Mutating a minibinder against very short patch repair endonuclease

The target is very short patch repair endonuclease from Campylobacterales.

Target sequence: MKRKKQPIGRSENMRRIKSKDTSIEILLRKELWKRGLRYQKNAKDVCGKPDIVFKGKKLAVFADSEFWHGKYLLEEKYIPKTNTEFWVKKITRNIERDKKVNEELKDKGWIVLRFWEADIRKNLLDCADKIEAVFYSL

Starting binder: MSYYADEIEEAIEKVIFVASVLEVALEKRINEGKAKLSDIENLARELSYDIEDLKELIKKDEQ

This is the structural model for those sequences.
Amino acid sequence: MKRKKQPIGRSENMRRIKSKDTSIEILLRKELWKRGLRYQKNAKDVCGKPDIVFKGKKLAVFADSEFWHGKYLLEEKYIPKTNTEFWVKKITRNIERDKKVNEELKDKGWIVLRFWEADIRKNLLDCADKIEAVFYSL
Amino acid sequence: MSYYADEIEEAIEKVIFVASVLEVALEKRINEGKAKLSDIENLARELSYDIEDLKELIKKDEQ
């Protein structure tokens, strides 16, 4: 519920697009919707709360931030100077949690696809192609 | 405790983390001429996403 109007010189659509168009997840969802793939976003009742869910196909798609899911930690880039040990432990735990979520979903018969957000930004159509191919094989 | 308490806590931590990473990247670029502009742009974009996610979770929690 982010549809409130604001009486300014800019349209409400531009404000909503600006706020939401910075999300790579939205770009991927728009492409999938354009292709006729009808997803359920942010399904809380599915293990790991995947960003995109096709419940009828048991297909879960995650769009992972490189920063929060440990890519930069593993590459030793831009490590925070304050509270460093806390953040290293937190990000390490996130990496381990991702592995456990993948295994739990697989044990329940789900197919799991994970994409780095940078890969989605660079190769949106290829990511959507892979999702579409898996979707129709199920 | 709220229905979304764990999700809100993680969303807050993500905002703080990404802001801290962005601080390091900006310092390296301004002071050392290092850090790719694209990394800084991606971090700033990520921070914006994280703040919007937090706002959405807060709204859901109050419904």

All structures and effects on binding here are computed rather than measured, and may be mistaken.

The first mutant, D39V/K59V, is predicted to diminish binding relative to the starting design, which remains the incumbent. Binder D39, in helix 2, hydrogen-bonds to target Y72 and Y78, while binder K59 has no consistent partner. The mutant cannot be placed reliably, plausibly because valine cannot make those bonds.

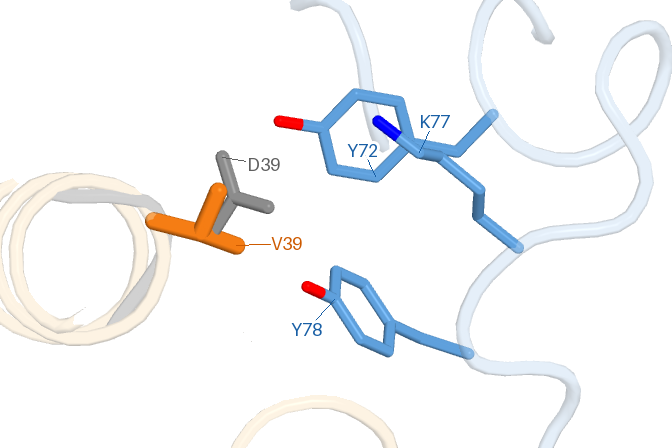
D39V overlaid on the earlier pose, with the old side chain gray, the new one orange and target Y72, K77 and Y78 blue. In every panel, a dashed line is a polar contact in that particular model; some don't hold up in repeat predictions, and the text doesn't count them.

K36D/E46D is predicted to be tolerated and is not kept. Binder loop position 36 only grazes the target either way. In helix 2, the shorter D46 loses a hydrogen bond to target S65 and contact with F67, yet stays near the like charge of target E117. Binder V21 gains contact with target F67, which may compensate.

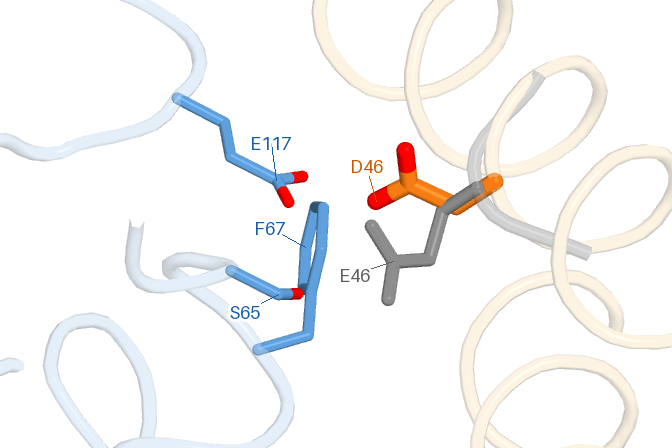
E46D beside target S65, F67 and E117.

Q63F leaves predicted affinity about the same, and the incumbent stands. Neither side chain at the binder's C-terminus engages the target steadily.

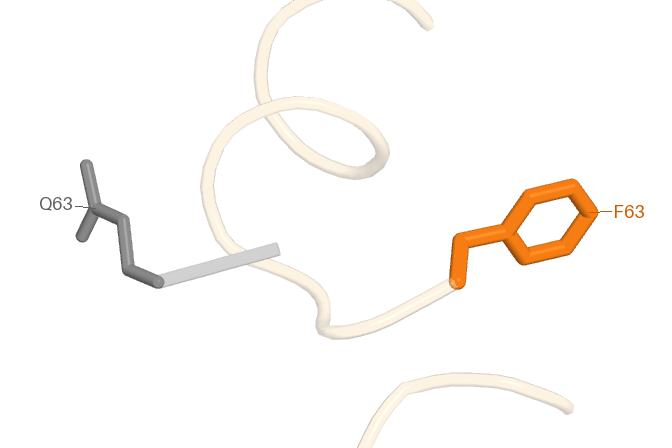
Q63F, with the old binder overlaid on the new pose and no target residue close enough to draw.

F17G/E52Q is predicted to be harmless and is not adopted. Binder F17, in helix 1, lies against target F67, W68, P80, W87 and I91, whereas glycine only brushes F67 and W87. Binder position 52 stays peripheral. The pose shifts, bringing binder V18 and V21 onto target F67, which may offset the loss of the ring.

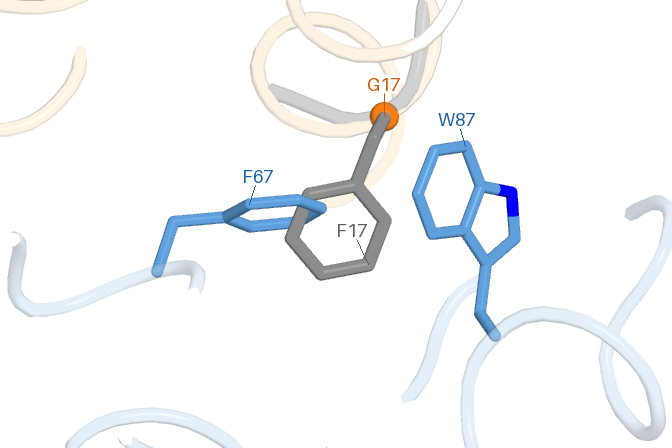
F17G near target F67 and W87, with the old binder overlaid on the new pose.

For N42L/L43Q, the predicted effect is negative. In the incumbent's helix 2, L43 rests on target F67, and N42 skims target F67 and R121. No dependable pose emerges for the mutant. Polar glutamine may suit the aromatic surface less well than leucine, but the two mutations are not separated.

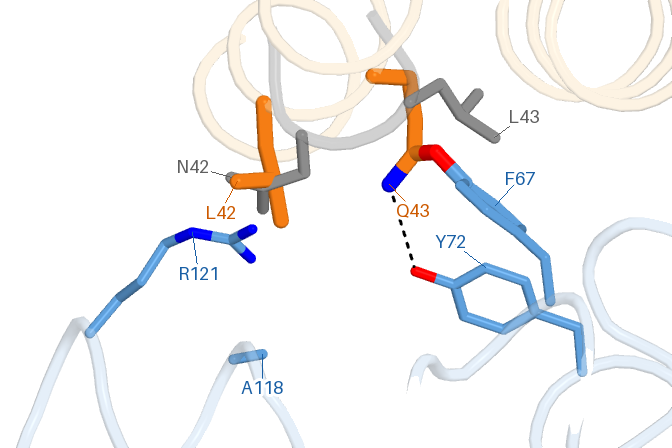
N42L/L43Q with target F67, Y72, A118 and R121.

S20F/K28I is predicted to be harmful. In binder helix 1, S20 meets target P80 and K28 lies along target Y78. The mutant's placement is uncertain. Phenylalanine might crowd the proline, though either mutation could be responsible.

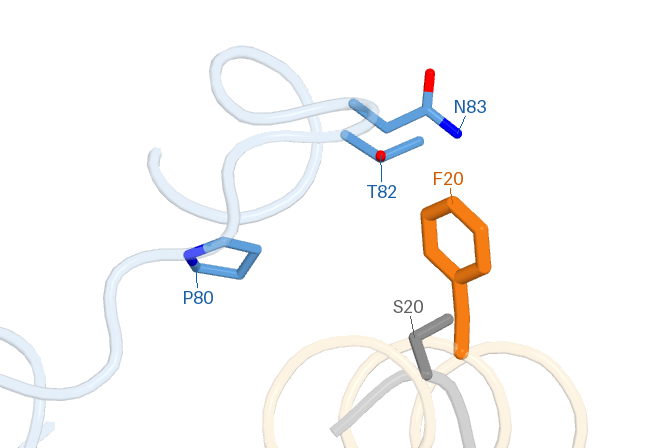
S20F beside target P80, T82 and N83.

F17L/K28Q is predicted to boost binding and becomes the incumbent. Binder L17 retains target F67, W68 and W87 and trades P80 and I91 for F86, while binder Q28 still meets target Y78. In the shifted pose, binder V18 reaches target F67 and W68, and binder E10 exchanges target W68 for a salt bridge to K90. Leucine may let the helix settle better among the aromatic rings, although its share of the gain is unknown.

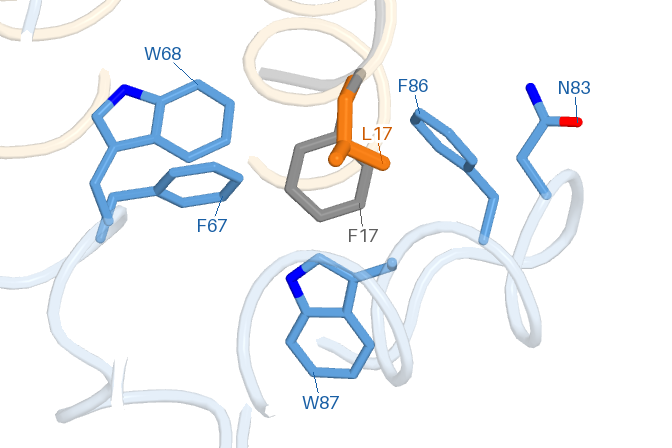
F17L among target F67, W68, F86 and W87, with the old binder overlaid on the new pose.

With S2D/E46Q, predicted affinity increases, and both mutations are carried forward. Binder loop position 2 has no stable contact before or after. Binder E46 forms a salt bridge with target R16 but sits near acidic E117. As the pose shifts, Q46 gives up that bridge and a hydrogen bond to target W68, while still touching W68 and bonding to target S65. Relief of charge repulsion is a likely explanation, though E46Q is not tested alone.

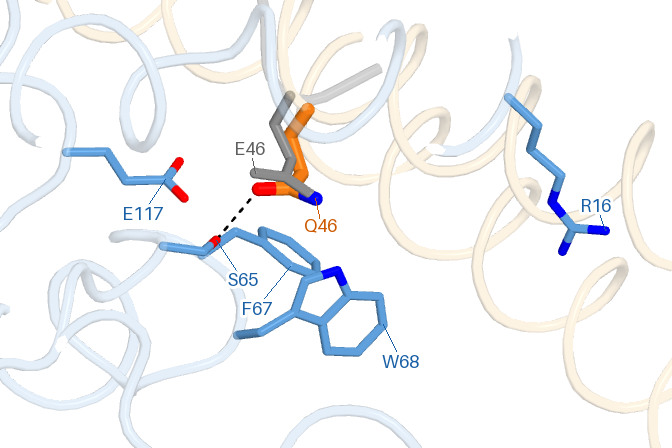
E46Q with target R16, S65, F67, W68 and E117.

Q28R/D39H is predicted to be severely damaging. Both binder positions touch target Y78 in the incumbent, and D39 also hydrogen-bonds to it, contacts target Y72 and pairs with K77. The mutant has no trustworthy pose. Removing an acid and adding arginine near this lysine-bearing loop may spoil both charge and fit.

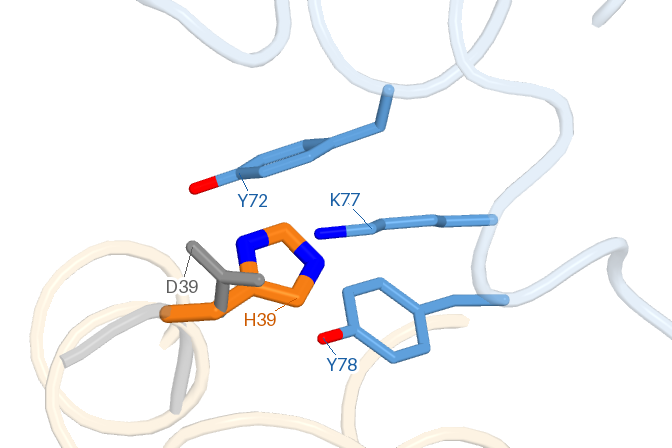
D39H overlaid on the earlier pose, beside target Y72, K77 and Y78.

Predicted affinity decreases sharply with D39S/R45P, and the binding arrangement is unresolved. Serine lacks the charge that pairs binder D39 with target K77. Proline removes the binder R45 side chain that lies against target R121 and may also distort helix 2. Either could account for the loss.

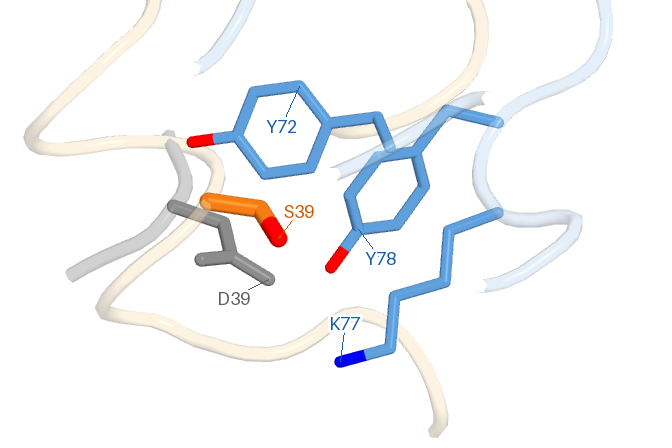
D39S overlaid on the earlier pose, near target Y72, K77 and Y78.

K14D is predicted to diminish binding greatly. Binder K14, in helix 1, leans on target W68 despite the nearby positive charge of target K90. Aspartate forms salt bridges with target K90 and R93, but in a different pose and without the tryptophan contact. The long lysine chain against that ring appears to matter more than matching charges.

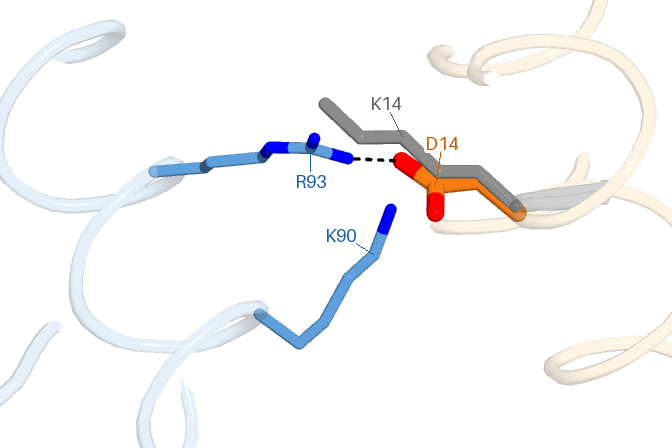
K14D with target K90 and R93, the old binder overlaid on the new pose.

The predicted effect of E13Q is neutral, so the incumbent stays. Both side chains at this helix 1 position touch target F86, suggesting that the charge matters little in this pose.

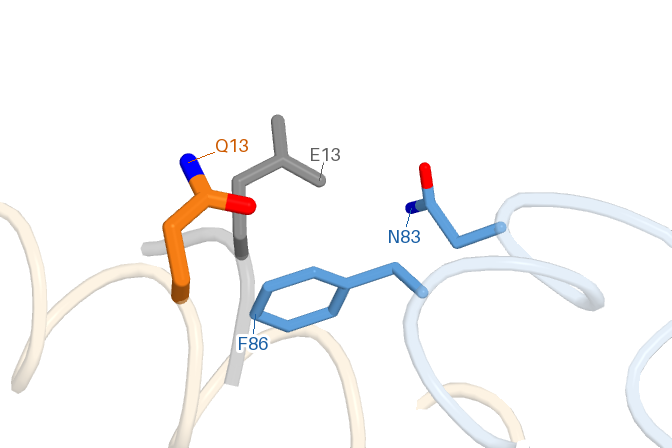
E13Q beside target N83 and F86.

D50R is predicted to be highly advantageous and gives the new incumbent. In binder helix 2, D50 touches and hydrogen-bonds to target W68, whereas R50 lies against target F67. Helix 1 changes partners too: binder E10 and E13 gain target W68, E13 gains target W87, and binder E13 and L17 leave target F86. Arginine's long, flat-ended side chain suits aromatic surfaces, and the benefit may come from both that contact and the rearrangement.

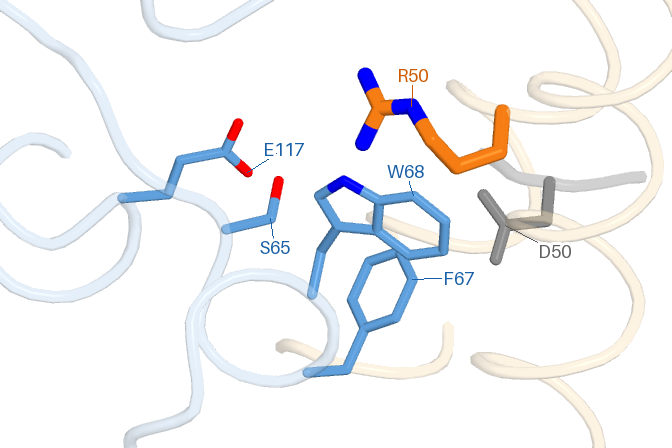
D50R with target S65, F67, W68 and E117.

A25K/D39L has a strongly negative predicted effect. Binder A25 and D39 meet target Y78 from opposite helices, and the mutant cannot be positioned with confidence. Lysine may be too large for the alanine's space, and leucine cannot replace the aspartate's hydrogen bond.

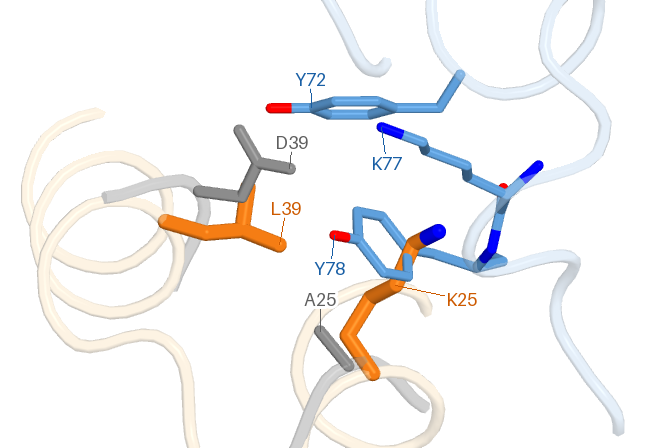
A25K/D39L overlaid on the earlier pose, by target Y72, K77 and Y78.

E7T/R45S is predicted to be very harmful. Binder position 7 has no lasting contact in either form. Binder S45 loses the arginine's contact with target R121 and only grazes target D21. The pose shifts, and binder E10 and E13 come off target W68. The arginine pairing may be useful despite its like charges, but the contacts do not settle the cause.

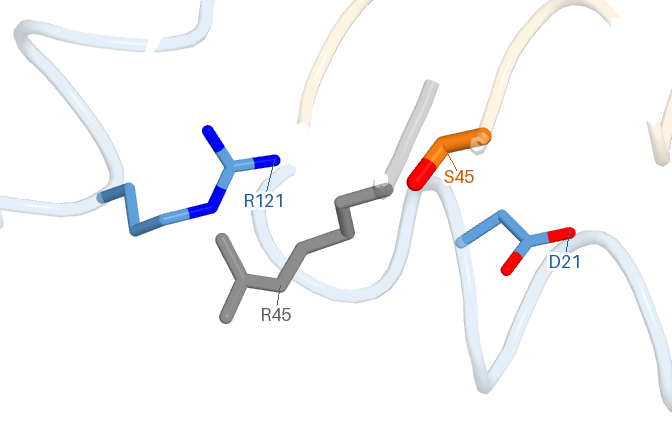
R45S near target D21 and R121.

With Y49K, predicted affinity decreases steeply. Binder Y49, in helix 2, covers target D21, T22 and S23 and hydrogen-bonds to the T22 backbone. Lysine trades all this for a salt bridge with target E117, and binder E10 and E13 lose target W68. The tyrosine seems to provide an anchor that the charge pair cannot replace.

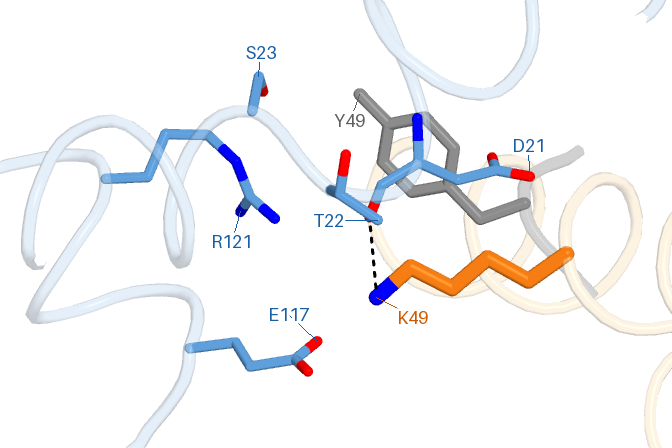
Y49K with target D21, T22, S23 and E117.

A25M/Q46R is predicted to be highly damaging. In the incumbent, A25 touches target Y78, while Q46 hydrogen-bonds to target E66 and E117 and rests on F67. The mutant yields no reliable pose. Both replacements are larger, so crowding at either site is possible.

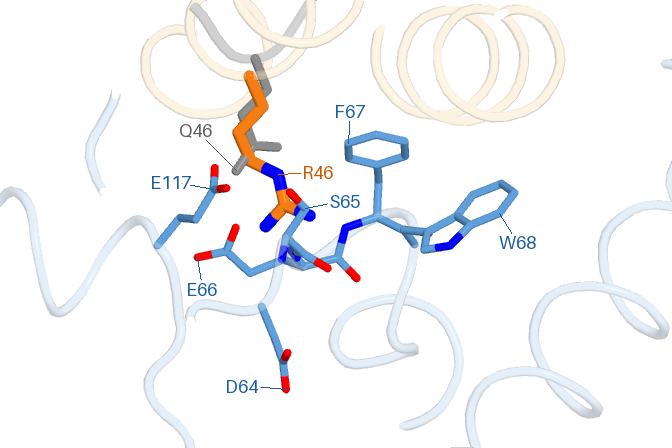
Q46R overlaid on the earlier pose, among target S65, E66, F67, W68 and E117.

The best design overall carries S2D/F17L/K28Q/E46Q/D50R. It is predicted to bind far better than the start, with a confidently modelled interface.

Final binder: MDYYADEIEEAIEKVILVASVLEVALEQRINEGKAKLSDIENLARQLSYRIEDLKELIKKDEQ

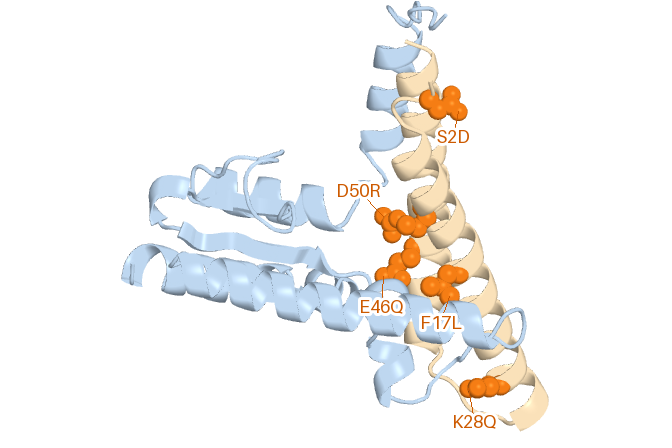
The final complex, with the target pale blue, the binder pale orange and the side chains of S2D/F17L/K28Q/E46Q/D50R as orange spheres.

The predictions favor a binder that covers target F67, W68 and W87 with hydrophobic or long side chains, here binder K14, L17, V18 and R50, supported by E10 and E13. Arginine at 50 is the clearest single gain, while position 17 does not require an aromatic ring. Along helix 2, they favor tyrosine at 49 against the target's D21 to S23 loop and, less certainly, neutral glutamine at 46 beside target E66 and E117 and arginine at 45 against target R121.

Around target Y72 and Y78, the predictions favor keeping binder D39 and a small residue at 25. Every mutant that alters either fares worse, although each carries a second mutation. Paired mutants likewise argue tentatively against bulk at binder position 20, a polar residue at 43 and proline within helix 2. The firmest warning is against trading close packing for a salt bridge: K14D and Y49K each gain charge pairing and lose much predicted affinity.